# A minibinder for a bacterial 4Fe-4S ferredoxin-type protein

A phenylalanine on one of the target's strands offers its flat, nonpolar ring to both strands of the starting binder. The target is a bacterial 4Fe-4S ferredoxin-type domain-containing protein, and the binder is a 69-residue miniprotein.

Target sequence: MEKQGLLIDYEFCTGCHSCEVACKQEHEYPAGKWGIKVNEFTQQISEKRMEITYLPFPTDLCNLCHQRTSHGELPACVKHCQAACMTFGNITDLVASMVKKPKMVLFSPK

Starting binder: SEEEIIEIVEELVEEANEELKESDNYEEAKSKVIQKLFEKLDEIEEVSFSIILHNRKPPPQYYLFLLIQ

Predicted complex (target, then binder):
Amino acid sequence: MEKQGLLIDYEFCTGCHSCEVACKQEHEYPAGKWGIKVNEFTQQISEKRMEITYLPFPTDLCNLCHQRTSHGELPACVKHCQAACMTFGNITDLVASMVKKPKMVLFSPK
Amino acid sequence: SEEEIIEIVEELVEEANEELKESDNYEEAKSKVIQKLFEKLDEIEEVSFSIILHNRKPPPQYYLFLLIQ
């Protein structure tokens, strides 16, 4: 079976947190636990300009939404991402997409 | 141990970044280097990981980061 993963184009992530909520609802995670968590960091690019980067980051709890994906459905975070910046698929295909631009995360679960 | 895994991962990432820096064709090299890195990391059982392709200065270089979960 070909290995699958999650590709995240964080250049376009808006930081809406929909992926966190969808993941918690799908897996019934309690407060304080995340299968995916949006991180924020701010870089000062000049004295008057700040750049904010949101990075949705799968955690060790992520199993690629096995309950959904084993039945041909998309991971909850992919389905609910408002920026449509997440892709589920085979690692080989995801790498081909990942290398087209910077600011990409390829996640592989254990 | 977790510490041993982190050391192995850091070496793999350094090798991948060196290979990428020395390539004449970044587009072709990125795919090859990342696929090879993934294959080596996938051999480490019971570890989830994320490979991050980020832009670095000076352009046009890219840099690979790795997080172990």

That phenylalanine is the target's F57. Nearby, the binder's first strand pairs with the target's backbone from K103 to S108, while its second helix lies against the target's I91, V95, M98 and V99. All structures here are computer models, and every effect on binding is predicted from them rather than measured. Each mutant is built from, and compared with, the current lead.

## The binder's strands and the loop between them

What does L67→G do in the binder's second strand? It is predicted to be harmful, so the starting design remains the lead. L67 rests against the target's F57, whereas the mutant has no reliable modelled position on the target. Glycine removes the nonpolar side chain and loosens the backbone, and either could account for the loss.

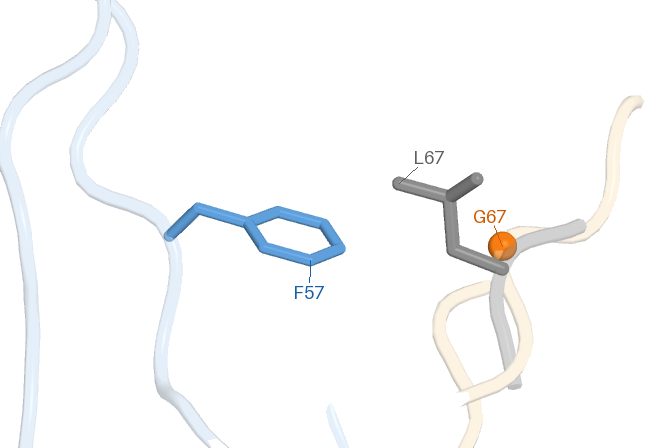
The L67→G change beside the target's F57, with the old side chain in gray, the new residue in orange and target residues in blue. Only one of the repeated predictions is pictured each time, with dashes for its possible hydrogen bonds; only those that persist from model to model count as bonds in the text.

How does the binder's I52→L compare? This mutant is far less likely to bind, by the model, and is dropped. I52 sits in the first strand, touching the target's Y10, F57 and V105, but with leucine the model cannot settle on a complex. The two residues are isomers, so shape probably matters: isoleucine branches next to the backbone, which suits a strand and may fit these neighbors better.

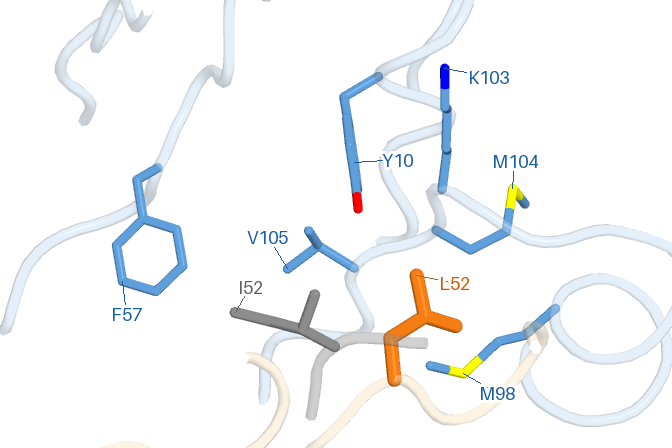
I52→L, overlaid on the earlier design's pose, among the target's Y10, F57, M104 and V105.

What about N55→L, in the loop after that strand? It is inferior by the score and is not kept. The binder's N55 lies against the target's P102, while the mutant's placement is uncertain. Leucine might seem a natural partner for proline, but asparagine often supports tight turns, and the loop may depend on that.

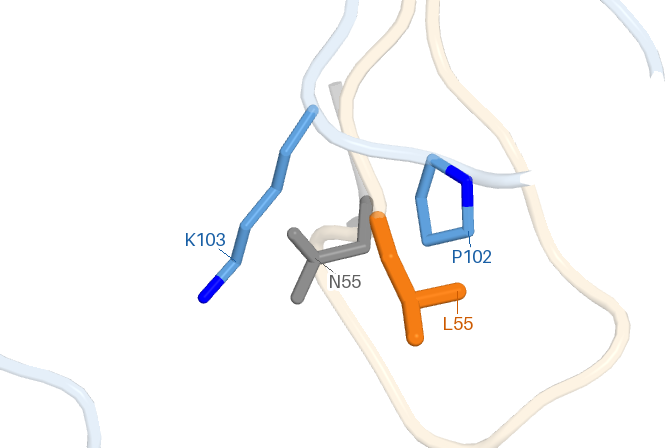
N55→L near the target's P102 and K103.

How does the binder fare with R56→H/L67→Y? The pair is predicted to be helpful, and both changes enter the lead. In the loop, R56 has no lasting contact with the target, whereas H56 hydrogen-bonds to the target's Q43 and E51. Y67 keeps leucine's contact with the target's F57, now with an aromatic side chain.

Elsewhere, the binder's L53 gains a backbone hydrogen bond to the target's Y10 and loses one to K103. Either change, or both, could be responsible for the improvement.

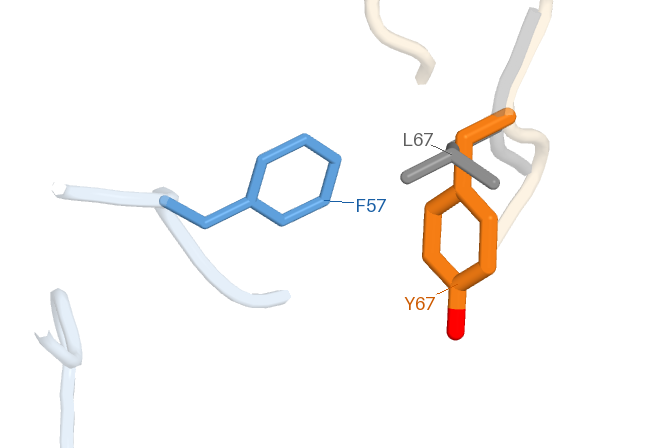
L67→Y beside the target's F57.

## The first strand and the loop leading into it

What follows from the binder's E46→G? The mutant is more likely to bind, by the model, and becomes the lead. This loop position only grazes the target's K110, before and after, so the contacts do not explain the gain. Glycine's flexibility may ease the turn from helix to strand.

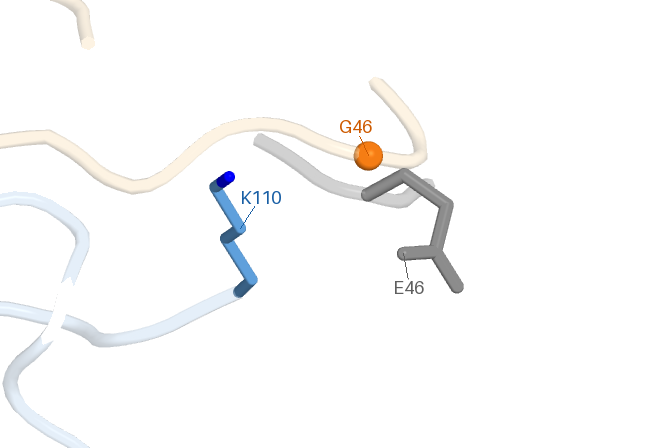
E46→G near the target's K110.

What happens with S50→I in the binder's first strand? The change is predicted to be very harmful and is left out. S50 touches the target's F57, and no dependable complex emerges with isoleucine in this lead. A nonpolar side chain would ordinarily suit an aromatic neighbor, so the cause is unclear.

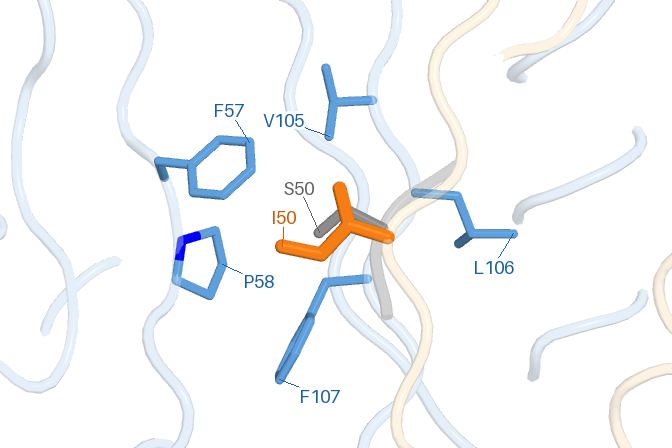
S50→I among the target's F57, P58 and F107.

How does the binder respond to I52→S/L53→F? The mutant is far inferior by the score, and neither change stays. In the lead, I52 contacts the target's Y10, F57 and V105, while L53 leans on M98 and makes backbone hydrogen bonds to Y10 and M104. The model cannot place the mutant with confidence. Serine gives up nonpolar surface and phenylalanine adds bulk, but their effects cannot be separated.

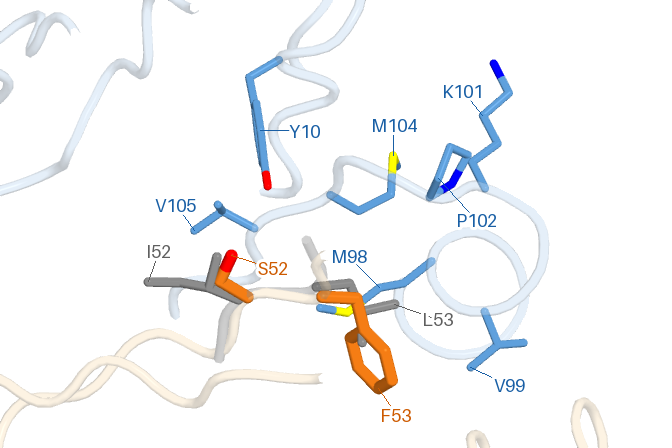
I52→S/L53→F with the target's Y10, M98, M104 and V105.

And the binder's F49→Q? It makes binding much less likely, by the model, so phenylalanine stays. F49 lies against the target's S108 and pairs with its backbone, whereas the mutant has no well-defined position. Glutamine could form the same backbone bond, which suggests that the ring itself matters, perhaps by holding the strand in place.

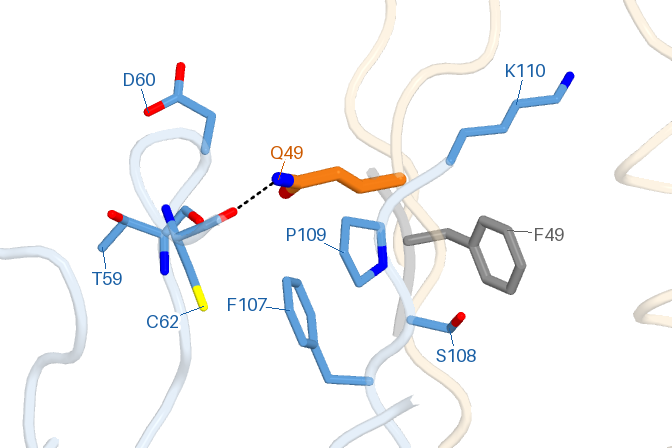
F49→Q near the target's F107, S108 and P109.

What does the binder's S50→L bring? It is far inferior by the score and is discarded. Serine's contact with the target's F57 again gives way to an uncertain complex. Neither larger side chain works as a lone change in this lead, though without a trustworthy structure that cannot be blamed on lack of room.

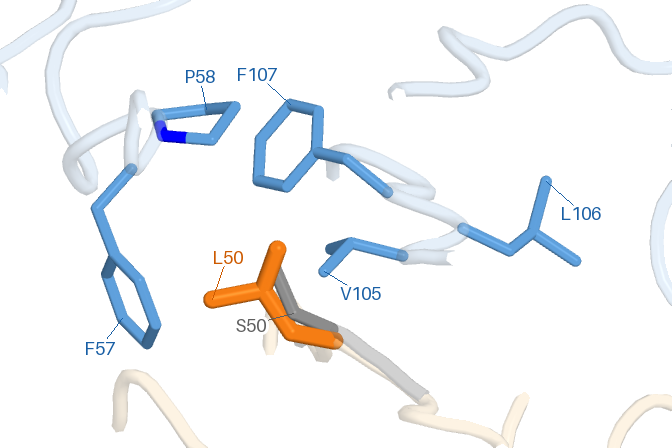
S50→L among the target's F57, P58 and F107.

## The second helix and the rim of the site

What is the effect of D42→A in the binder's second helix? It is predicted to be harmless, but brings no gain, and the lead keeps D42. Aspartate forms a salt bridge with the target's K3, which alanine hardly reaches, while the binder's F38 picks up a contact with the target's L106. The bridge appears dispensable, as charge pairs exposed to water often are.

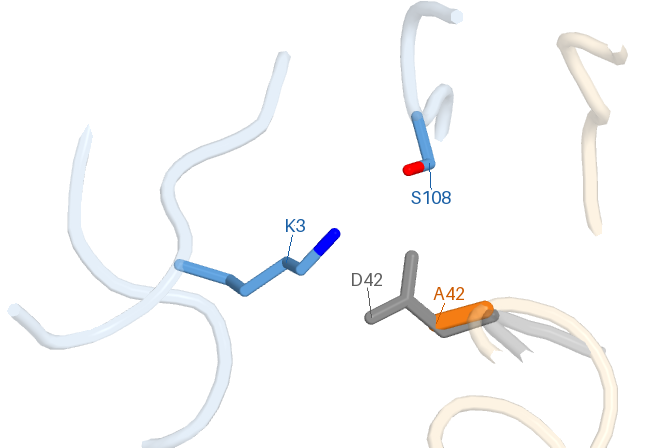
D42→A with the target's K3 and S108.

Where does F38→V/S48→Y/Y67→M leave the binder? It is far less likely to bind, by the model, and the lead is unchanged. In the helix, F38 touches the target's K3, I91 and S108, but the smaller valine reaches only I91. Y48 adds the target's T59, D60 and K110 to serine's contacts with F107 and P109, and M67 still meets F57.

Meanwhile, the binder's Q69 loses its contacts with the target's P58, T59 and D60. The bulky Y48 may displace it, though no single change can be held responsible.

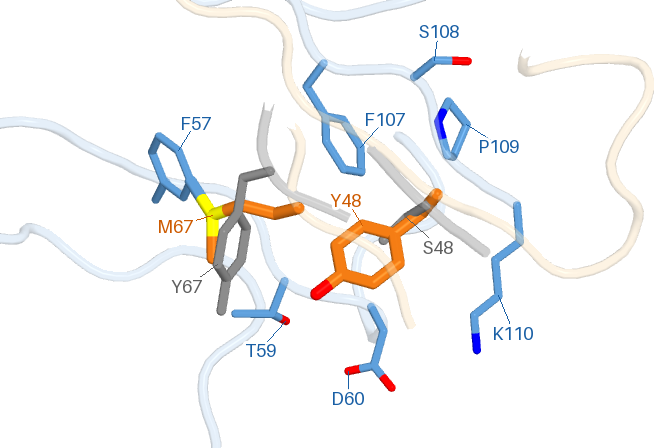
S48→Y and Y67→M with the target's F57, T59, D60, F107 and P109.

How does K30→M play out in the binder's second helix? The mutant is superior by the score and takes over as the lead, although the binder's Q69 loses a hydrogen bond to the backbone of the target's D60. Both lysine and methionine rest on the target's V99. Methionine offers similar reach without the charge, which plausibly suits valine's nonpolar surface better.

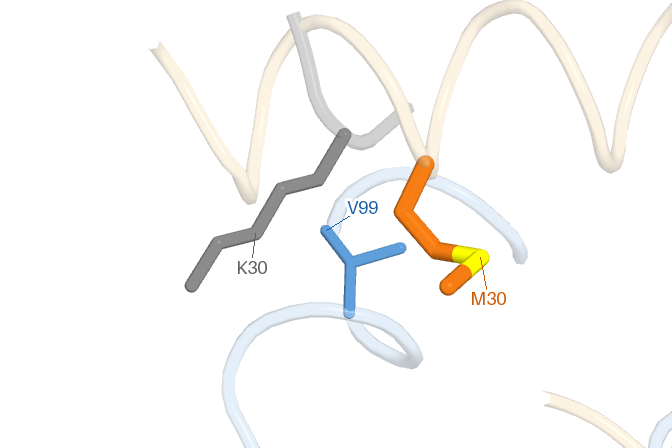
K30→M against the target's V99.

## The helix and strands together

What comes of Y26→E/F49→R/H54→R in the binder? The combination is predicted to be strongly harmful and is set aside. Y26 only brushes the target's V99, and E26 makes no consistent contact. R49 gives up phenylalanine's pairing with the target's S108 and hydrogen-bonds to the backbone of D60 and C62. H54 lies against the target's Y10 and F41, whereas R54 reaches the backbone of V99 and K101.

The binder shifts, so that its S50 now pairs with the target's S108 and its I34 leaves M98. This slip in strand pairing may outweigh the new hydrogen bonds. Losing F49 is a plausible contributor, given the glutamine result, but it is not isolated here.

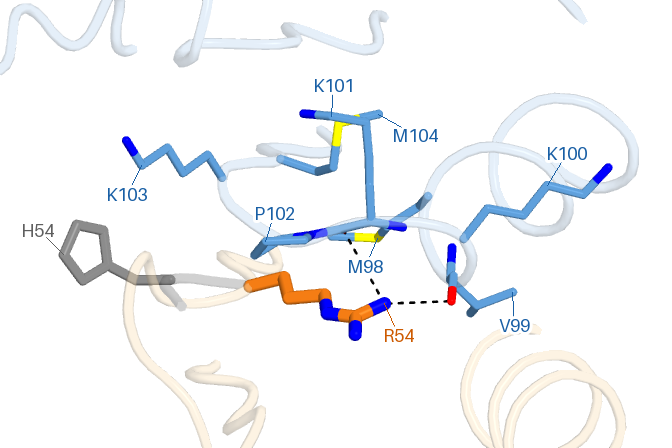
H54→R with the target's V99, K101, P102, K103 and M104.

How does the binder do with E27→L/L53→Y/F65→W? This mutant is much inferior by the score, and none of its changes is retained. L27 keeps glutamate's contact with the target's V99, and W65 keeps phenylalanine's with F57. Y53 still touches the target's M98 and adds contact and a hydrogen bond with V99, but loses leucine's backbone bond to Y10. The binder's H54 also parts from the target's F41.

A ring at position 53 may disturb this end of the strand, although both mutants carrying one include other changes.

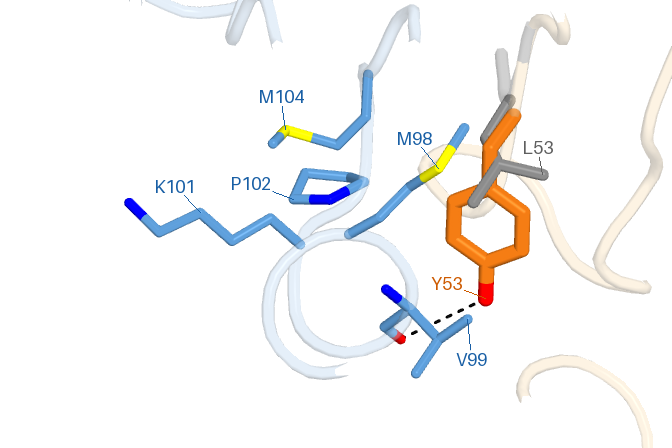
L53→Y with the target's M98, V99 and M104.

What does the binder's E27→K do? By the model, it makes binding far less likely, so glutamate remains. E27 sits against the target's V99, while K27 only skims V99 and K100. The reversed charge may be repelled by the target's K100 and K101.

Contacts also rearrange farther away: the binder's L53 swaps its backbone bond to the target's Y10 for one to K103. The binder's H54 leaves the target's F41, and N55 loses its backbone bond to P102.

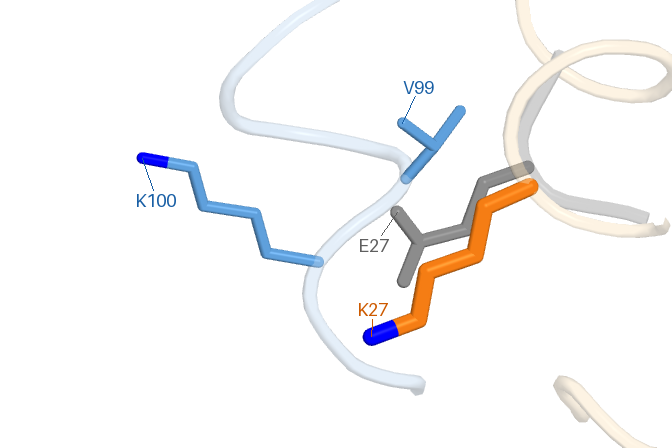
E27→K beside the target's V99 and K100.

What is the result of Y26→E/F38→V/S50→I in the binder? Together they are predicted to be helpful, and all three join the lead. E26 gives up tyrosine's faint contact with the target's V99. V38 retains I91 but lets go of the target's K3, L106 and S108, while the binder's Q35 now touches T92 and V95 and hydrogen-bonds to the T92 backbone. I50 extends serine's contact with the target's F57 to P58 and F107.

Each change has appeared in a much inferior mutant, S50→I on its own, so context matters. Perhaps the smaller V38 lets the binder settle in a way that accommodates I50, but the lead has also acquired M30 since that earlier test.

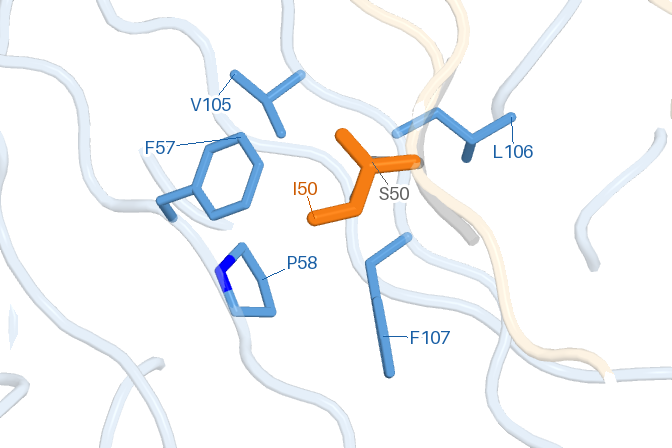
S50→I with the target's F57, P58 and F107.

## What the target wants

This last lead is the best design overall, far superior to the start by the score and with a confidently modelled interface. It carries Y26→E/K30→M/F38→V/E46→G/S50→I/R56→H/L67→Y.

Final binder: SEEEIIEIVEELVEEANEELKESDNEEEAMSKVIQKLVEKLDEIEGVSFIIILHNHKPPPQYYLFLYIQ

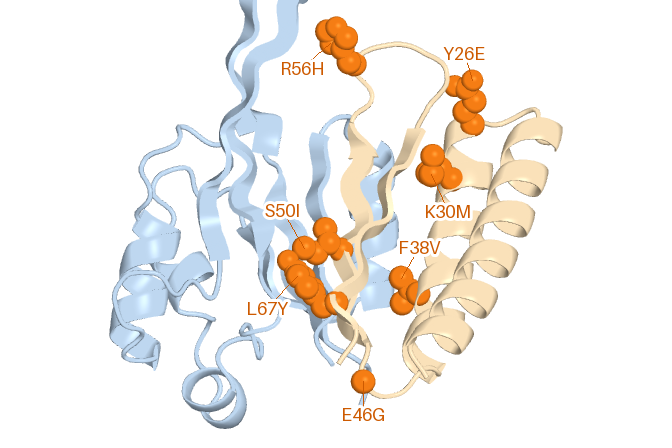
The whole final complex, with the target in pale blue, the binder in pale orange and side chains that differ from the start as orange spheres.

The predictions favor a binder strand whose F49, I51 and L53 pair with the backbone of the target's S108, L106 and M104. They favor an aromatic ring at binder position 49, isoleucine at 52 and leucine at 53, followed by H54 against the target's Y10 and F41 and a polar N55 at P102.

Around the target's F57 they favor nonpolar cover from the binder's I52, F65 and, in the final combination, I50. The binder's Y67 ends up beside the target's P58, T59 and D60. On the binder's helix, nonpolar M30, I34 and V38 suit the target's V99, M98, V95 and I91, with an acidic E27 nearby and a flexible G46 in the following loop. The salt bridge to the target's K3 appears optional.

In the binder, the predictions argue against lysine at 27, polar replacements at 49, even a conservative swap at 52, leucine at 55 and glycine at 67. Rings at 53 are suspect, and enlarging position 50 is favored only alongside other changes.